An arginine stood out from this site on an anti-sigma factor antagonist from Myxococcales, sitting in a loop amid helices rich in leucine and other aliphatic residues. The binder was a nanobody, numbered here sequentially along its chain rather than by an antibody scheme. All structures and effects on binding described here were predicted by computation, not measured in a laboratory.

Target sequence: MDVQFEQNGGALVVTPRFKRLDAQAAATFRTAVGERVSGARLVVVSLAQVTFIDSSGLAALISVLKRIPAGGQLRLAHANSSVLSLLTLTRLDKVLPSFDTVDKALAG

Starting nanobody: QVQLVESGGGLVQPGGSLRLSCAASGSIKRFFLVGWYRQAPGEQRESVASMIDGELTIYADSVKGRFTISRDNAKNTVALQMNSLKPEDTAVYYCHALDLSYPGVDQYWGQGTQVTVSS

At the start, the nanobody's S47 and S50 hydrogen-bonded to that arginine, R91, and its E55 formed a salt bridge with target K66. Binder F32 and L33 in CDR1, I52 and I58 in CDR2, and L98, L100 and V105 in CDR3 supplied nonpolar packing. Each trial altered the best design so far, called the parent.

Trial 1 changed S to Q at position 50, E to W at 55 and L to N at 98, and computed binding went down sharply. No reliable pose emerged. The substitutions had put at risk the hydrogen bond to target R91, the salt bridge to K66 and packing against L89 and T90.

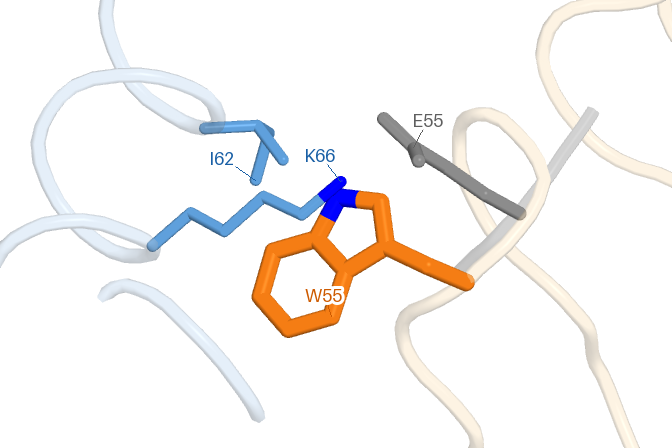
E to W at 55 near target I62 and K66, with the old side chain gray, the new one orange and target residues blue. The close-ups each come from a single predicted structure, whose polar contacts are dashed; the text goes by what most predictions agree on, which may be fewer bonds.

In trial 2, K to A at position 29, D to V at 53 and G to L at 54 were strongly favored by the calculation. Binder D53 had only grazed the target, and G54 had made no lasting contact. Now V53 rested on target A59, while L54 lay against I62, S63 and K66 and hydrogen-bonded to K66 through its backbone. Position 29 stayed out of contact. Covering this helix with nonpolar side chains probably outweighed the accompanying loss of the binder's E55 salt bridge. This design became the parent.

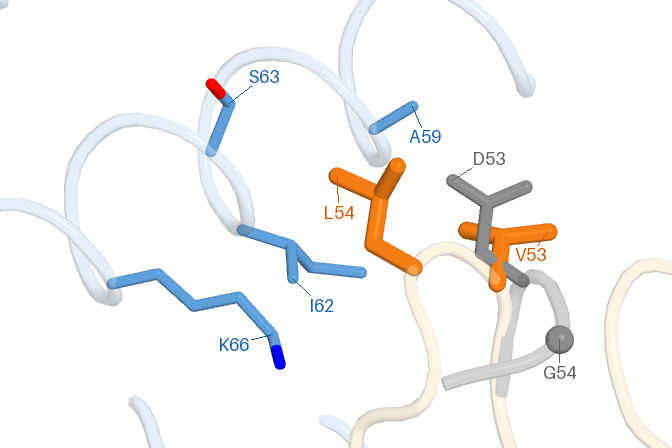
G to L at 54 and D to V at 53 by target A59, I62, S63 and K66, with the old binder laid onto the new pose.

Trial 3 made I to L at position 52 and E to D at 55, and computed binding went up. Either side chain at 52 met target L92, and either acid only brushed K66, so the contacts did not explain the gain. Both substitutions were carried forward.

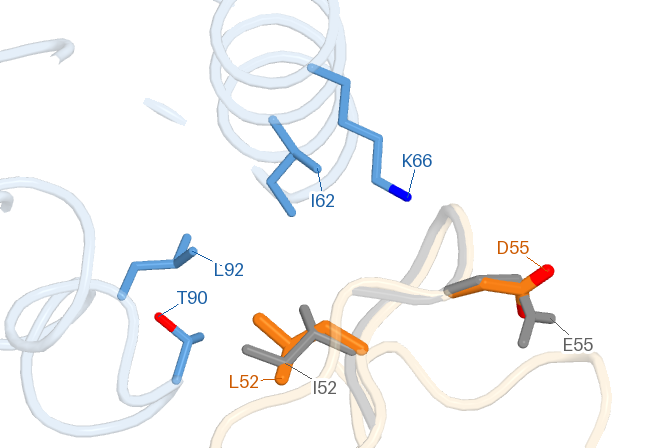
I to L at 52 and E to D at 55 near target I62, K66 and L92.

Trial 4 changed Y to S at position 102, P to T at 103 and G to S at 104, leaving computed binding about level. None of these CDR3 positions held a steady contact before or after, and the parent was retained.

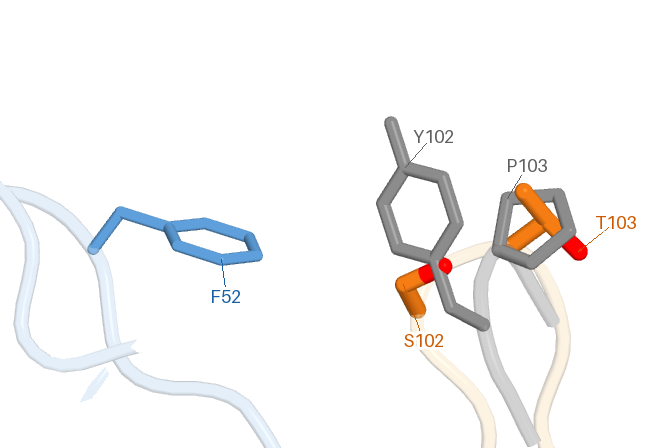
Y to S at 102 and P to T at 103, shown with target F52.

In trial 5, L to I at position 52, D to G at 55 and D to S at 99 were computed to be highly unfavorable. The variant had no dependable pose. Of the old residues, only L52 had packed on the target, at L92, so a change in loop shape was a possible cause.

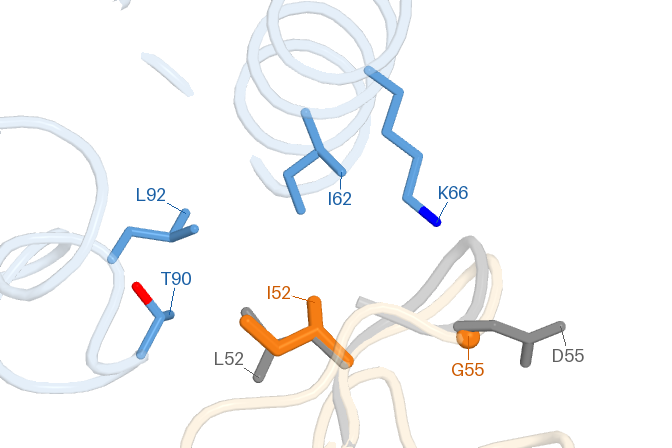
L to I at 52 and D to G at 55 near target K66 and L92, laid onto the parent's pose.

With F to R at position 32, L to Y at 33 and D to N at 55, trial 6 sent computed binding far down. The binder could not be placed with confidence. Its F32 had spanned target S55, L58, T90 and L92, and its L33 had met T90 and R91. Burying a charge in this largely nonpolar patch would probably be costly.

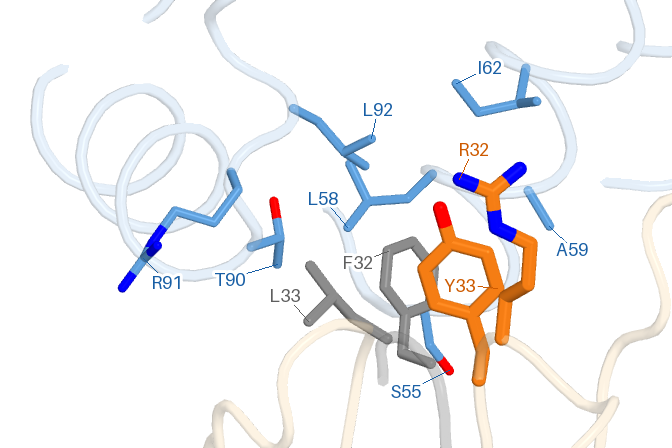
F to R at 32 and L to Y at 33 near target L58, T90, R91 and L92.

Trial 7 introduced S to L at position 50, L to R at 52 and I to V at 58, which the calculation strongly disfavored. The pose was uncertain. Leucine could not repeat the serine's hydrogen bond to target R91, arginine brought charge toward L92, and valine offered less surface to R91, K94 and V95.

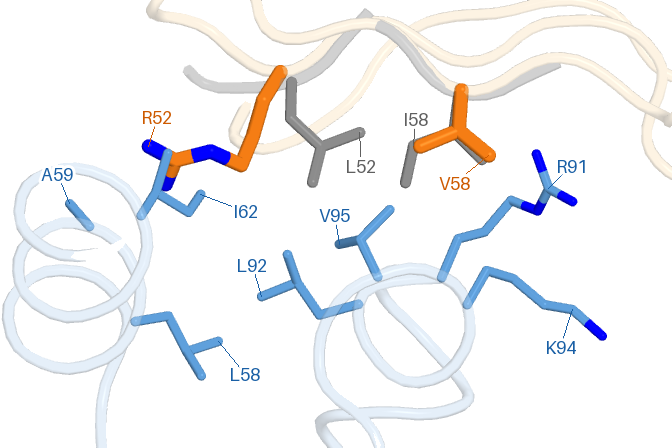
L to R at 52 and I to V at 58 near target R91, L92 and V95, laid onto the parent's pose.

Trial 8 paired L to V at position 54 with I to Y at 58, and computed binding fell steeply. No convincing complex was predicted. Valine may have been too short to cover target I62, S63 and K66, or tyrosine too bulky beside R91, K94 and V95.

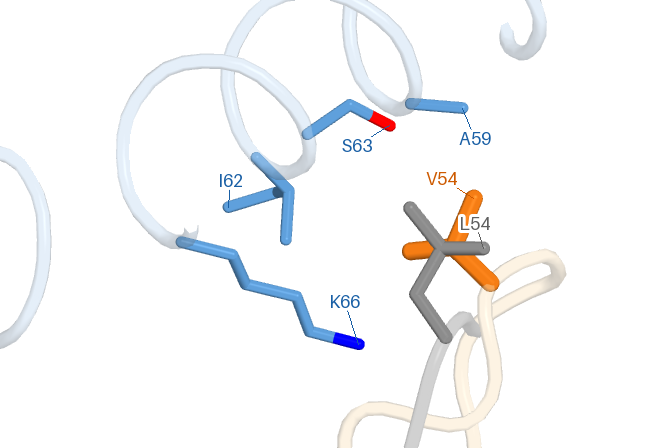
L to V at 54 by target I62, S63 and K66.

In trial 9, R to S at position 30, L to T at 52 and G to S at 104 were heavily disfavored by the calculation. Positions 30 and 104 remained out of contact, but the smaller, more polar T52 only skimmed target L92, where leucine had packed. Binder S47 also lost its hydrogen bond to R91. A new backbone hydrogen bond from binder L100 to target S55 apparently did not compensate.

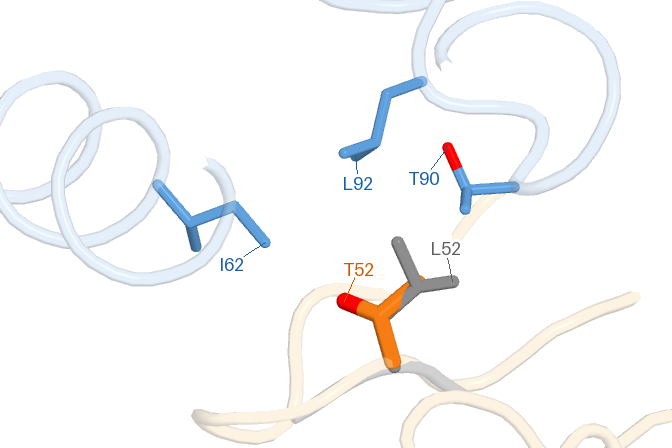
L to T at 52 near target I62, T90 and L92.

Trial 10 changed D to T at position 55 and I to S at 58, and computed binding dropped a long way. No trustworthy pose was found. Binder D55 had hardly touched the target, so the likelier cause was losing I58, which had lain against R91, K94 and V95. Arginine and lysine have hydrocarbon stems that suit such an aliphatic partner.

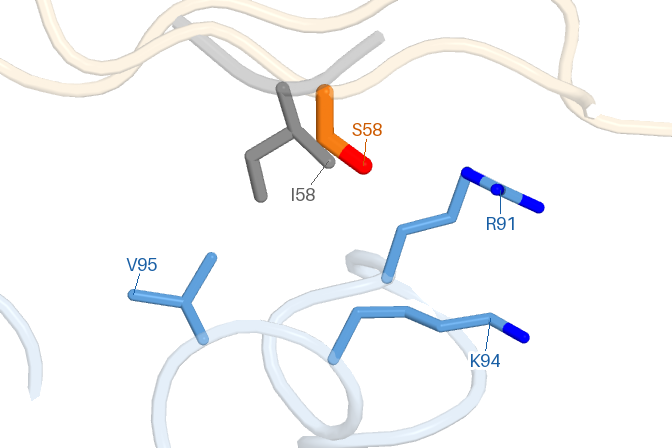
I to S at 58 beside target R91, K94 and V95.

In trial 11, F to Q at position 32, L to V at 98 and L to F at 100 were computed to be very unfavorable. The placement was again unreliable. Glutamine removed the ring that had covered target L58 and L92, while the CDR3 substitutions reshaped side chains facing L89, T90 and S55.

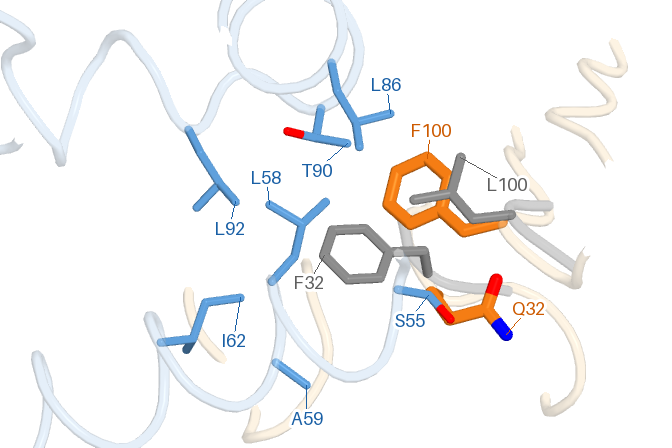
L to F at 100 and F to Q at 32 near target S55, L58 and L92, laid onto the parent's pose.

Trial 12 combined Y to S at position 102, P to T at 103 and V to S at 105, and computed binding went up. The first two positions remained out of contact, and S105 only grazed target L89, on which valine had packed. Comparison with trial 4 pointed toward position 105, although the contacts did not explain the benefit. This design became the parent.

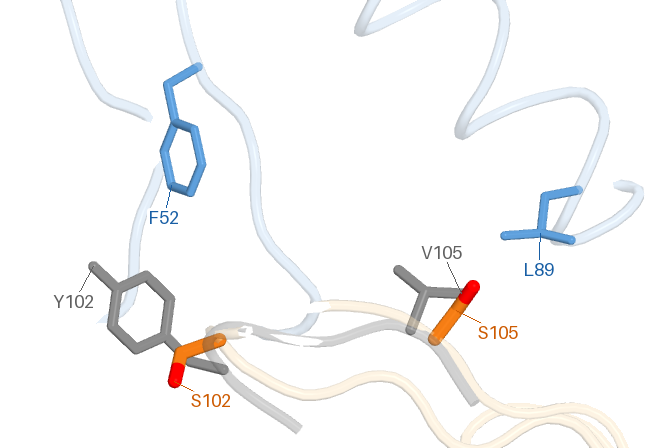
V to S at 105 and Y to S at 102, shown with target F52 and L89.

For trial 13, L to Y at position 98 and L to V at 100 lowered computed binding greatly. The nanobody took a different pose. Position 98 left target L89 and T90 for S56, A59 and A60, and position 100 left target S55 and L86 for the stretch from A59 to K66. Tyrosine may have been too large for the original arrangement.

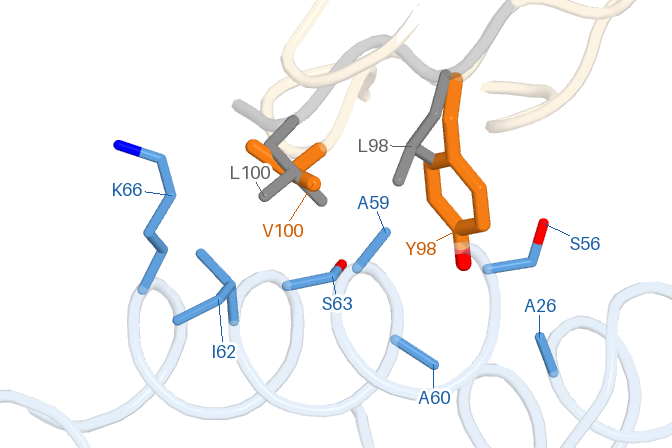
L to V at 100 and L to Y at 98 by target S56, A59, I62 and S63, with the old binder laid onto the new pose.

Trial 14 made L to I at position 52, L to G at 54 and S to Q at 105, and was strongly disfavored by the calculation. Binder I52 still met target L92, and Q105 packed against L89. Glycine, however, gave up the contacts with I62, S63 and K66, and binder V53 came away from A59, reinforcing the inference from trial 2.

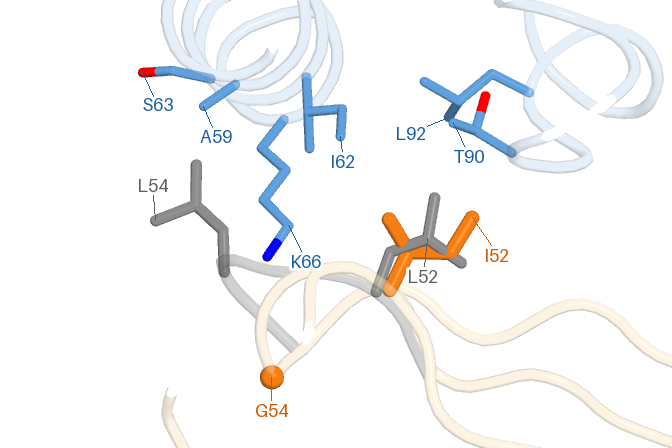
L to I at 52 and L to G at 54 near target I62, S63, K66 and L92.

In trial 15, L to I at position 33, L to D at 52 and L to F at 56 brought computed binding far down. Binder I33 kept target T90 but lost R91, D52 no longer packed on L92, and position 56 moved from I62 to V95. Binder V53 and L54 also slipped off A59 and S63. A carboxylate facing nonpolar surface may have unsettled CDR2.

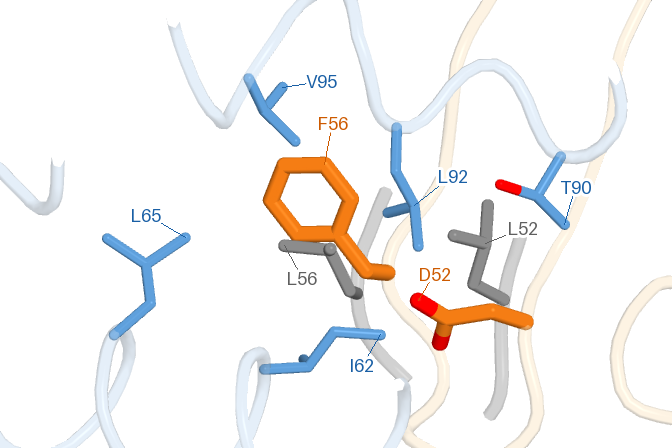
L to F at 56 and L to D at 52 near target I62, L92 and V95.

Trial 16 changed D to Y at position 55, L to F at 56 and L to F at 98, a set computed to be highly unfavorable. The pose shifted, leaving Y55 without a steady contact, F56 on target R91 instead of I62, and F98 on A59 instead of L89 and T90. As in trial 13, a ring at 98 accompanied a displaced binder.

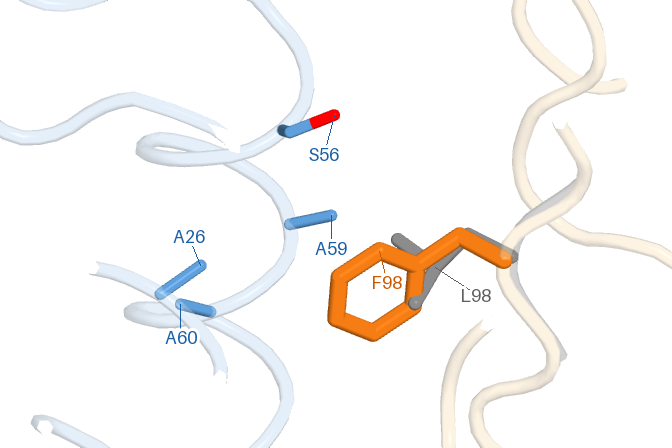
L to F at 98 near target S56, A59 and A60, with the old binder laid onto the new pose.

With L to W at position 56, L to M at 98 and L to F at 100 in trial 17, computed binding went down markedly. Binder M98 preserved the contacts with target L89 and T90. W56 extended beyond I62 to target L65, K66 and V95, and F100 added target D54 and L58, but binder L33 lost R91. The wider contact did not explain the decline; the larger rings may have fitted with strain.

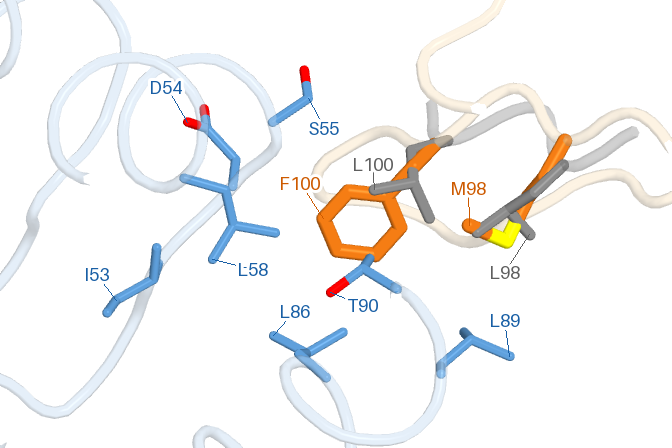
L to F at 100 and L to M at 98 by target S55, L58, L86, L89 and T90.

In trial 18, S to Q at position 50, L to W at 98 and L to D at 100 were strongly disfavored by the calculation. No clear pose resulted. Binder S50 had by then only brushed target R91, so bulk against L89 and T90, or charge beside L86, seemed likelier causes.

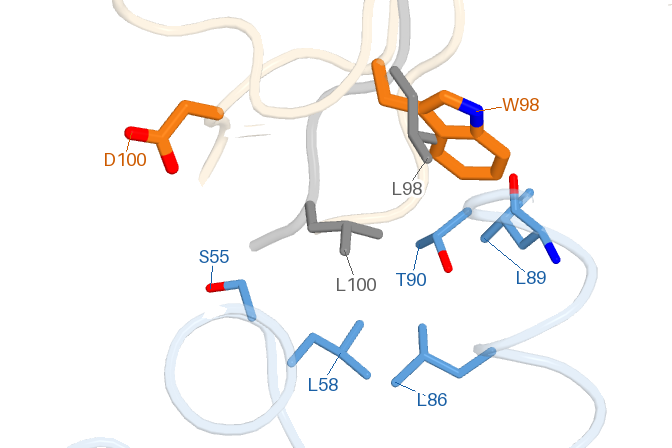
L to D at 100 and L to W at 98 near target L86, L89 and T90, laid onto the parent's pose.

The best design overall came from trial 12 and also carried the substitutions of trials 2 and 3. Its predicted binding was far better than that of the start, with a confidently modelled interface.

Final nanobody: QVQLVESGGGLVQPGGSLRLSCAASGSIARFFLVGWYRQAPGEQRESVASMLVLDLTIYADSVKGRFTISRDNAKNTVALQMNSLKPEDTAVYYCHALDLSSTGSDQYWGQGTQVTVSS

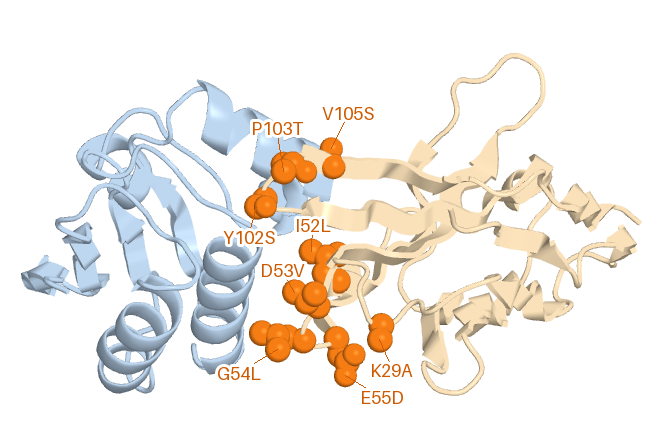
The final complex, with the target pale blue, the binder pale orange and side chains that differ from the start as orange spheres.

The predictions favored a binder that covered this site with mostly medium-sized aliphatic side chains. In CDR2, that meant V53 on target A59, L54 on I62 and S63 with a backbone hydrogen bond to K66, L56 on I62, L52 on L92, and I58 along R91, K94 and V95. In CDR1, F32 supplied a ring over target L58 and L92, with L33 against T90 and R91. In CDR3, they favored L98 on target L89 and T90, and L100 on target S55 and L86. A salt bridge to K66 appeared dispensable, and small polar residues suited binder positions 102, 103 and 105.

The calculations disfavored designs with charged or polar residues at binder positions 32, 52 or 58, a shorter side chain at 54, or aromatic rings at 56, 98 or 100. Because substitutions always came in groups, these preferences remained inferences about the individual positions.